# Designing a minibinder against a GYD domain-containing protein

How do you grip a patch of protein where charged side chains crowd around an exposed strand and a few greasy spots? Burying a charge or a backbone amide costs it its water, so a binder must offer partners in return. That is the problem on our target, a GYD domain-containing protein from Betaproteobacteria.

The target sequence: MMVHFDFYPKDRARIGVLEHRLESAIKRAGVGELGETEYHIDGNDGYLYMYGSDPDRMYVAVSPILKSSKLMNGAEVTKHYGSRTETTVIHQDGIR

Our starting binder, 87 residues long: SLLPRFIVPKSEMDELLDQAEDRLAERYSPFLERVEQQQQQQGGGEEQRELRRRALLEELGDEYEEVYRRLLREVGEEYIERVMRQQ

Predicted structure:
Amino acid sequence: MMVHFDFYPKDRARIGVLEHRLESAIKRAGVGELGETEYHIDGNDGYLYMYGSDPDRMYVAVSPILKSSKLMNGAEVTKHYGSRTETTVIHQDGIR
Amino acid sequence: SLLPRFIVPKSEMDELLDQAEDRLAERYSPFLERVEQQQQQQGGGEEQRELRRRALLEELGDEYEEVYRRLLREVGEEYIERVMRQQ
């Protein structure tokens, strides 16, 4: 599963916190592992990678964390089912 | 631009961001003077001063975001040139 997100250099520390929360949730659910985050070198956007055999179980495990994060509002989640993919957009939980 | 074609892992990106933040702090004199005054009053090691510097940069908000991105592009272009030269 891949998450393509907008990145702002001032939010660097918040991305690190998010990565730790994602890794903990993935391990706790036993659905796979968190890969190393990658960035376009211009600092505009990045990619979170989550590896596992069941993309639906992975999404269930991490979607509450993604939806609670301001940083992931508007991020694009791509789930891989072998040769087929499904893409959704994250909308932040709550008021706005 | 050639920069959008380059993707780097977090470990490399963290180093580039550190360099861009250093340049931002050095080139923005009024902000740097305030940071130095606070460090003299509060003391602490180099790590604590760096954390306070980052917090003050975040407090300055969006008006420095464009400058930060320009400095990151500068650092990124130097990185790309260095990598390409070693091949």

Every structure and every effect on binding here comes from computation, and none is measured.

The binder's short strand pairs with target Thr37, Tyr39 and Ile41 through backbone hydrogen bonds that extend into the flanking residues. Its first helix presents Asp14, Asp18 and Glu21 to target Arg12. All mutations are in the binder, and each variant is made from, and compared with, the best design so far, which we call the template.

## Proline 9 to histidine, lysine 10 to phenylalanine

Binder Pro9 ends the strand against target Glu36. Binder Lys10 begins the first helix, resting on target Glu19 and Tyr39 and bonding to the Thr37 backbone. By the model, this variant is much less likely to bind. No reliable complex emerges. Two bulky rings may disrupt the passage from strand to helix, though we cannot separate their effects.

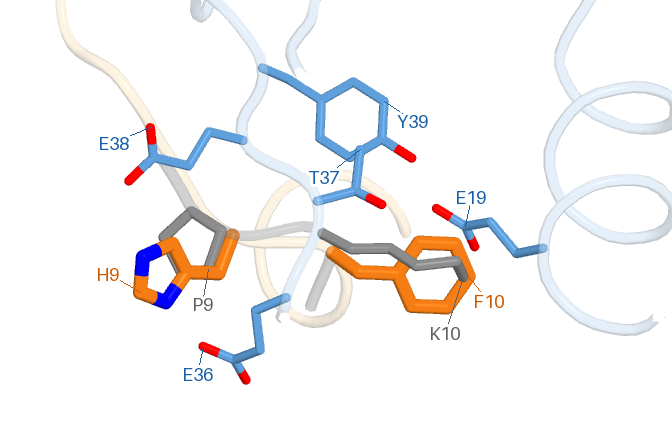
Proline 9 to histidine and lysine 10 to phenylalanine near target Glu19, Glu36 and Tyr39, with old side chains gray, new ones orange and target residues blue. Throughout, dashed lines are the polar contacts of just the one model drawn; a bond that most other predictions lack is treated as absent in the text.

## Methionine 13 to lysine, glutamate 58 to asparagine

Met13, in the binder's first helix, lies against target Tyr39 and Ile41, while Glu58, in the second, grazes target Lys10. The variant ranks far lower. The model cannot place it with confidence, plausibly because a charge now faces a hydrophobic patch.

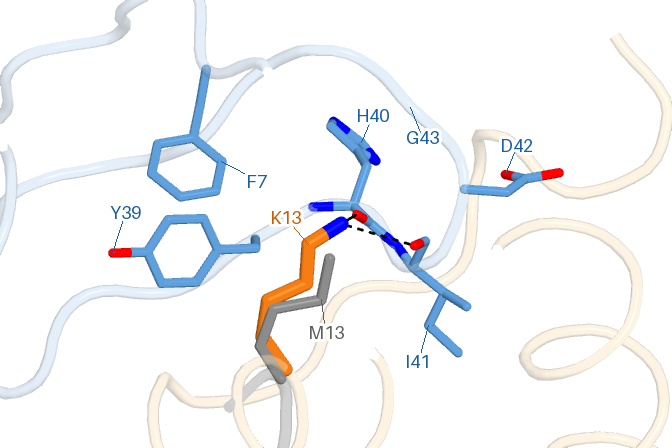
Methionine 13 to lysine near target Phe7, Tyr39 and Ile41.

## Leucine 16 to isoleucine, leucine 17 to valine, glutamate 58 to lysine

In the first helix, binder Leu16 touches target Ile41, and Leu17 spans target Phe7, Pro9 and Arg12. Binder Glu58 sits at the fringe by target Lys10. Predicted binding becomes much less likely. Ile16 keeps its contact, but Val17 misses Phe7, Lys58 finds no steady partner, and binder Asp14 loses a hydrogen bond to Arg12. Branching close to the backbone may also unsettle the helix.

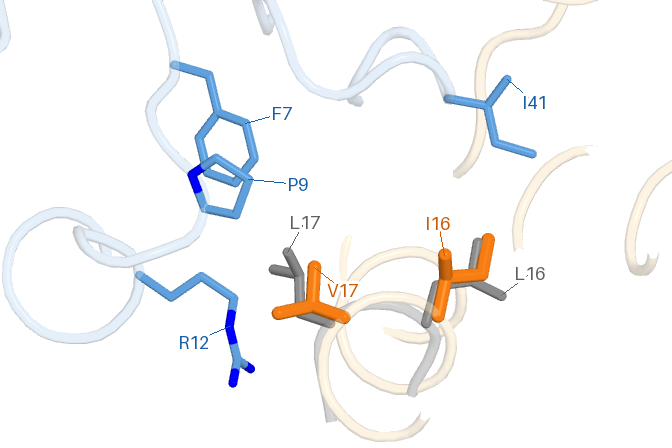
Leucine 16 to isoleucine and leucine 17 to valine beside target Phe7, Pro9, Arg12 and Ile41.

## Lysine 10 to glutamate, leucine 17 to methionine, arginine 69 to glutamine

Binder Lys10 lies by target Glu19 and Tyr39, Leu17 covers the patch around target Phe7, and Arg69, in the third helix, hydrogen-bonds to target Asn44. The ranking is essentially unchanged. Glu10 keeps the backbone bond to target Thr37 and adds a hydrogen bond to Tyr39, perhaps offsetting repulsion from Glu19. Met17 preserves leucine's contacts, and Gln69 rests on target Pro9.

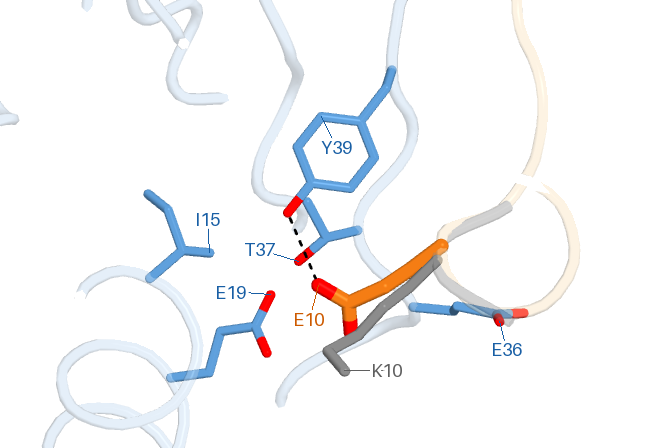
Lysine 10 to glutamate among target Glu19, Thr37 and Tyr39.

## Leucine 16 to threonine, arginine 54 to isoleucine, isoleucine 80 to threonine

Binder Leu16 and Ile80 both press on target Ile41, and Arg54, in the second helix, sits near the like charge of target Arg12. This variant ranks lower. Thr16 still touches Ile41, but Thr80 only grazes it, and Ile54 just brushes target Arg14. A thinner, more polar cover over Ile41 may outweigh any relief from repulsion.

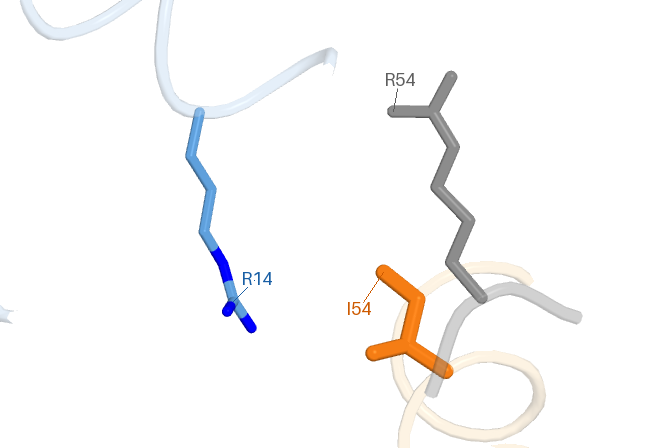
Arginine 54 to isoleucine near target Arg14, with the old binder laid onto the new pose.

## Leucine 17 to phenylalanine, arginine 54 to tyrosine, glutamate 65 to arginine

Binder Leu17 meets target Phe7, Pro9 and Arg12, with Arg54 also near Arg12. Glu65, in the third helix, skims target Tyr8, Pro9 and Lys10. The model finds the variant less likely to bind. Phe17 misses Pro9, Tyr54 settles on target Ala13, and Arg65 has no steady contact. A rigid ring may fit position 17 less well than an aliphatic chain.

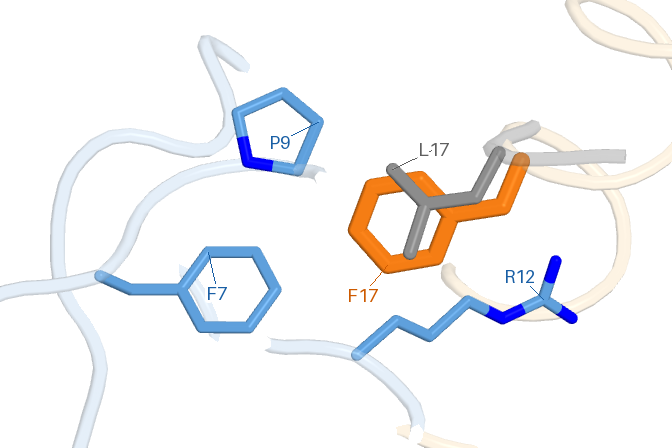
Leucine 17 to phenylalanine against target Phe7, Pro9 and Arg12.

## Arginine 5 to lysine, leucine 57 to glutamate

Neither binder Arg5, in the opening loop, nor Leu57, in the second helix, has steady contact with the target. The variant ranks higher, and it becomes our template. Lys5 stays clear of the target, while Glu57 just reaches target Lys10. Charge attraction is a plausible contributor, but so faint a contact explains little.

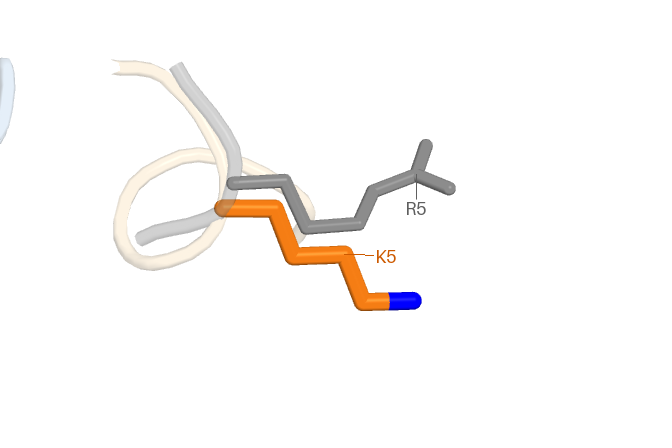
Arginine 5 to lysine, with no target residue close enough to draw.

## Leucine 17 to tyrosine, glutamate 57 to lysine

Binder Leu17 sits on target Phe7, Pro9 and Arg12, and Glu57 lies at the edge of target Lys10. The ranking falls steeply. Tyr17 keeps all those neighbors, but Lys57 loses contact, and binder Arg69 gives up hydrogen bonds to the backbone of target Phe7 and Gly43. The ring may displace nearby contacts, and the reversed charge may repel Lys10.

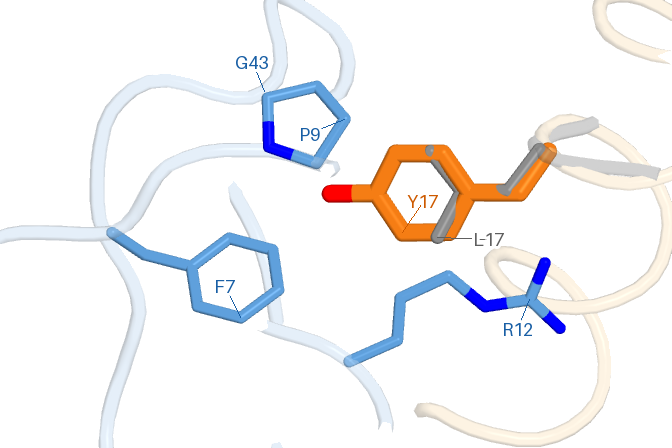
Leucine 17 to tyrosine near target Phe7, Pro9, Arg12 and Gly43.

## Phenylalanine 6 to threonine, glutamine 41 to arginine, glutamate 65 to aspartate

Binder Phe6 meets target Ile41 through both packing and a backbone bond. Binder Gln41 is in a loop off the interface, and Glu65 grazes target Tyr8. The variant ranks about level with the template. Thr6 keeps both interactions, suggesting the ring is dispensable, and Arg41 stays uninvolved. Asp65 forms a salt bridge with target Lys10, while binder Pro4 loses its bond to target His40, possibly an even trade.

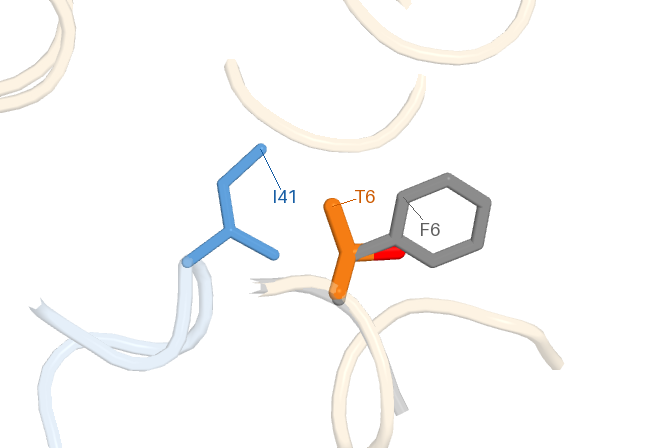
Phenylalanine 6 to threonine beside target Ile41.

## Leucine 16 to methionine, leucine 17 to valine, glutamate 65 to glutamine

Binder Leu16 rests on target Ile41, Leu17 on target Phe7, Pro9 and Arg12, and Glu65 lightly on target Tyr8. Binding is far less likely, by the model. Met16 still reaches Ile41, but Gln65 loses touch and Val17 keeps only Arg12. Valine again looks too short to reach Phe7.

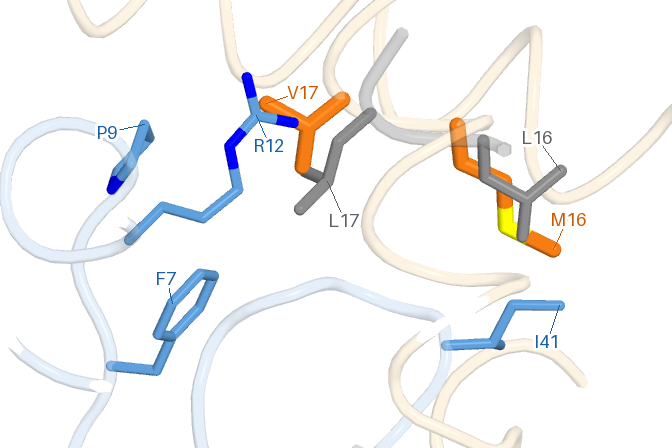
Leucine 16 to methionine and leucine 17 to valine near target Phe7, Pro9, Arg12 and Ile41.

## Phenylalanine 6 to tyrosine, valine 8 to threonine, proline 9 to glutamate

Binder Phe6 and Val8 make backbone bonds to target Ile41 and Tyr39, and Pro9 leans on target Glu36. The variant ranks far below the template. With no trustworthy pose, we can only infer that added hydroxyls disturb the packing, or that Glu9 is repelled by Glu36.

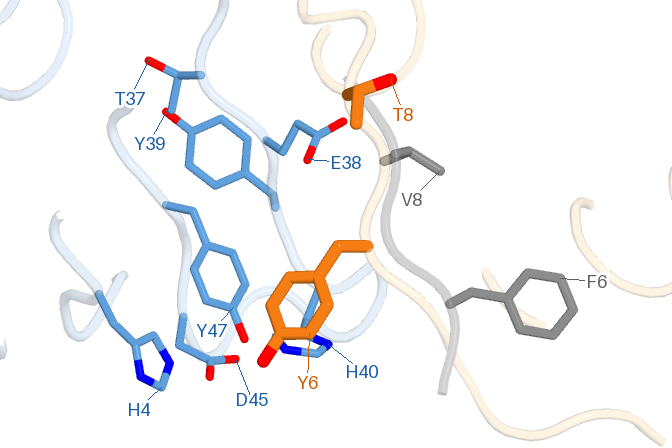
Phenylalanine 6 to tyrosine and valine 8 to threonine, laid onto the earlier design's pose, near target Glu38, Tyr39 and His40.

## Leucine 3 to serine, isoleucine 7 to leucine, valine 8 to histidine

Binder Leu3, in the opening loop, touches target Ile41. In the strand, binder Ile7 lies across target Glu38 and His40, and Val8 pairs with target Tyr39. The model rates binding much less likely. The binder's position becomes uncertain. Isoleucine and valine favor strands, so replacing both may undermine the pairing.

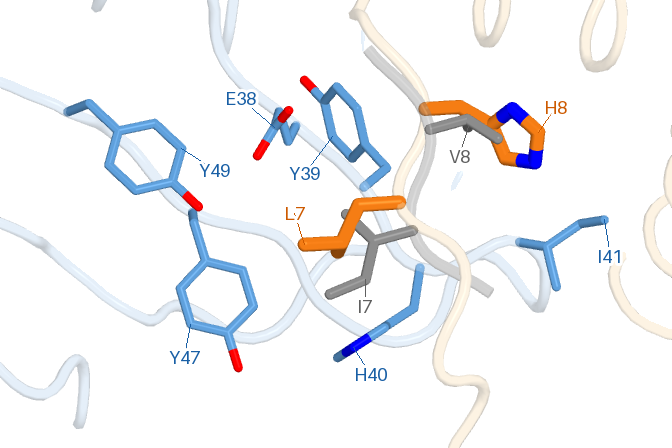
Isoleucine 7 to leucine and valine 8 to histidine near target Glu38, Tyr39, His40 and Ile41.

## Phenylalanine 6 to threonine, tyrosine 64 to phenylalanine, glutamate 66 to arginine

Binder Phe6 bonds to and packs against target Ile41, whereas Tyr64 and Glu66, in the third helix, lack steady target contacts. This variant is more likely to bind, by the model, and we carry all three mutations forward. Thr6 holds Ile41, binder Val8 joins it there, and Phe64 lies against target Lys10. Arg66 stays off the interface. Threonine 6 also appeared in a neutral variant, so the gain may depend on its companions.

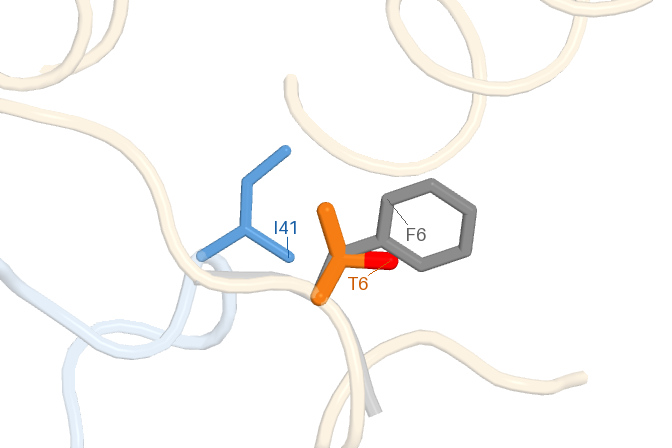
Phenylalanine 6 to threonine next to target Ile41.

## Proline 4 to alanine, glutamine 41 to arginine, glycine 43 to leucine

Binder Pro4 only brushes target His40 and Asp42, and binder Gln41 and Gly43 sit in a loop away from the interface. The ranking rises, making this the new template. Ala4 hydrogen-bonds through its backbone to His40, and binder Leu3 gains a backbone bond to Asp42. Removing proline's constraint may let the pairing extend, although Arg41 and Leu43 could help indirectly.

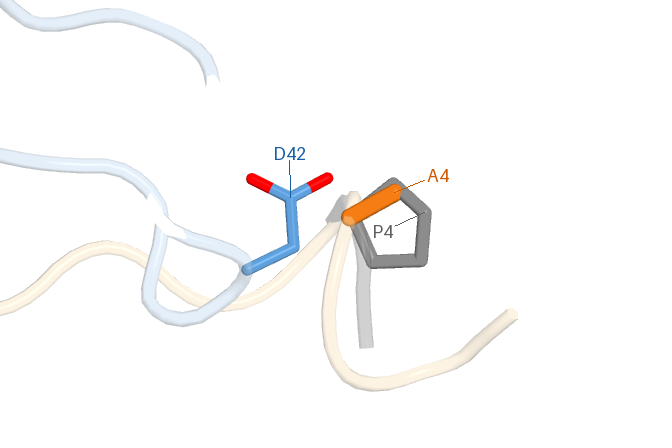
Proline 4 to alanine beside target Asp42.

## Leucine 3 to lysine, arginine 53 to histidine, glutamate 57 to aspartate

Binder Leu3 now packs against target Ile41 and Asp42. In the second helix, binder Arg53 lies against target Arg12, and Glu57 forms a salt bridge with target Lys10. The variant ranks lower. Lys3 loses the backbone bond to Asp42 and scarcely reaches Ile41, His53 shifts to Lys10, and Asp57 loses the bridge, probably for lack of length. Binder Glu21 also lets go of Arg12.

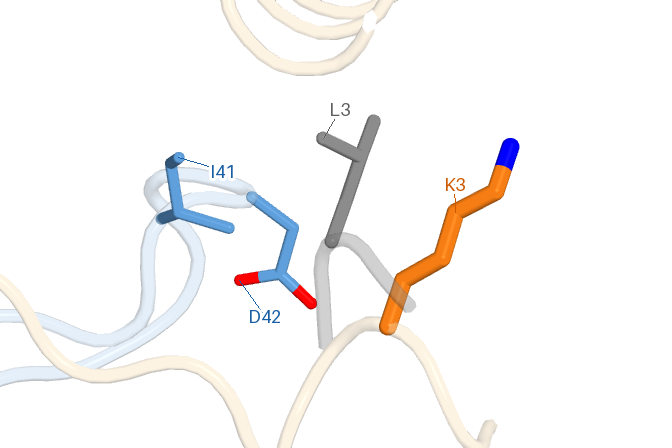
Leucine 3 to lysine near target Ile41 and Asp42.

## Leucine 3 to methionine, tyrosine 68 to arginine, tyrosine 79 to methionine

Binder Leu3 and Tyr79 flank target Ile41, and Tyr68, in the third helix, covers target Pro9 and Lys10. By the model, the variant is far less likely to bind. Both methionines still touch Ile41, but the backbone bonds from binder positions 3 and 4 vanish, and Arg68 keeps only Pro9. The tyrosine rings may provide support that flexible chains cannot.

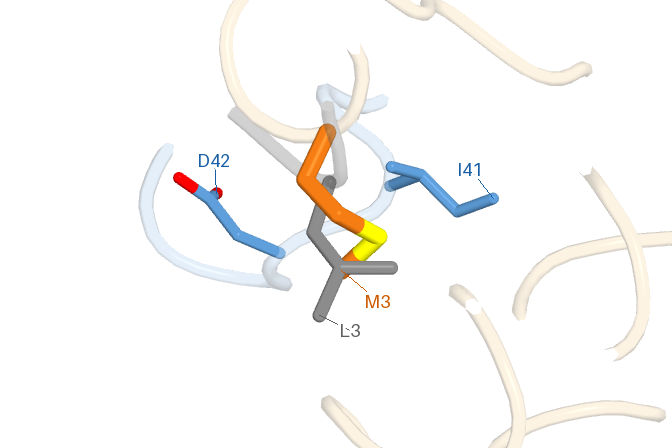
Leucine 3 to methionine beside target Ile41 and Asp42.

## Lysine 10 to tyrosine, methionine 13 to isoleucine, tyrosine 68 to glutamate

Binder Lys10 now forms a salt bridge with target Glu19 alongside its backbone bond to target Thr37. Binder Met13 rests on target Tyr39 and Ile41, and Tyr68 on target Pro9 and Lys10. The variant drops far down the ranking. Tyr10 loses both the bridge and the bond, Ile13 keeps its neighbors, and Glu68 retains only Pro9. Since glutamate was tolerated at position 10, ring shape may matter more there than charge.

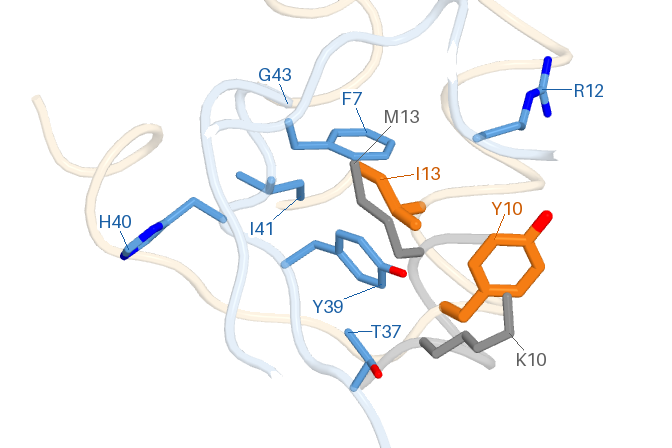
Lysine 10 to tyrosine and methionine 13 to isoleucine near target Arg12, Thr37, Tyr39 and Ile41.

## Proline 9 to tyrosine, glutamate 65 to glutamine, arginine 69 to asparagine

Binder Pro9 touches target Glu36, and Glu65 touches target Tyr8. Binder Arg69 hydrogen-bonds to target Asn44 and the backbone of Phe7 and Gly43. Predicted binding is much less likely. Tyr9 extends to target Glu38 and Gln65 to target Lys10, but Asn69 makes none of arginine's hydrogen bonds, and binder Ser11 loses its backbone bond to Glu36. Glutamine 69 was tolerated in an earlier template, so losing the proline may be the larger cost.

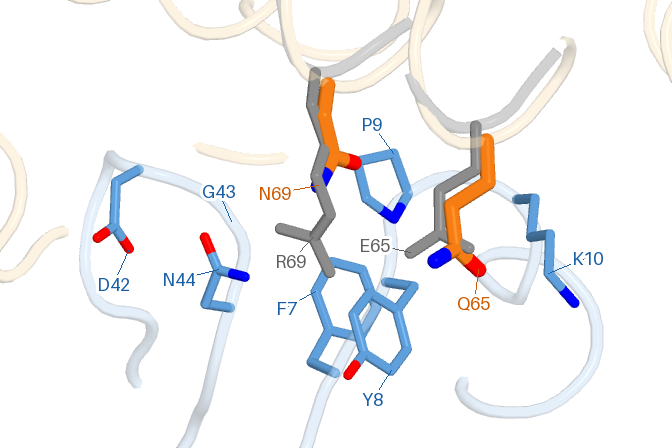
Arginine 69 to asparagine and glutamate 65 to glutamine near target Phe7, Tyr8, Lys10, Gly43 and Asn44.

## What the predictions favor

The best design carries Ala4, Lys5, Thr6, Arg41, Leu43, Glu57, Phe64 and Arg66. It ranks far above the start, with a confidently predicted interface.

Its sequence: SLLAKTIVPKSEMDELLDQAEDRLAERYSPFLERVEQQQQRQLGGEEQRELRRRALEEELGDEFERVYRRLLREVGEEYIERVMRQQ

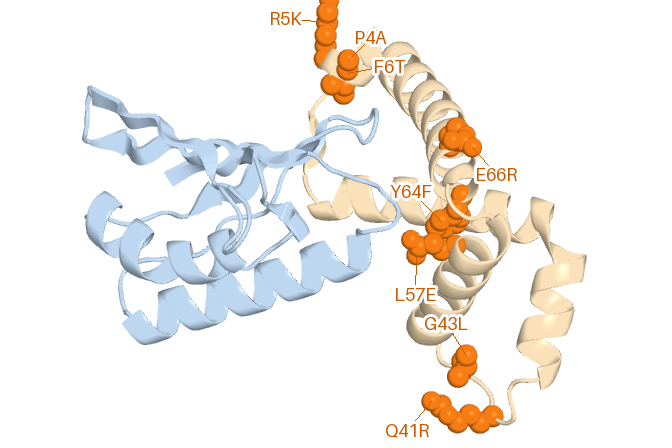
The whole final complex, target pale blue and binder pale orange, with side chains that differ from the start as orange spheres.

Because mutations always came in groups, advice about single positions is inference. The predictions favor backbone pairing along target Thr37 to Asp42, supplied by binder positions 3 to 10, with strand-forming Ile7 and Val8 and a proline at 9. Around target Ile41 they favor hydrophobic cover from binder Leu3, Val8, Met13, Leu16 and Tyr79, while threonine suffices at 6. Binder position 17 appears to need leucine or methionine to fit against target Phe7.

Among the charges, the favored design offers Asp14, Asp18 and Glu21 to target Arg12, Lys10 to target Glu19, and the full reach of Glu57 to target Lys10. Binder Phe64 and Tyr68 also lie against that lysine, and Arg69 bonds to the neighboring loops.

The predictions argue against aromatic rings at binder positions 9, 10 and 17, valine at 17, charged residues at 3, 13 and 68, and polar replacements for Val8.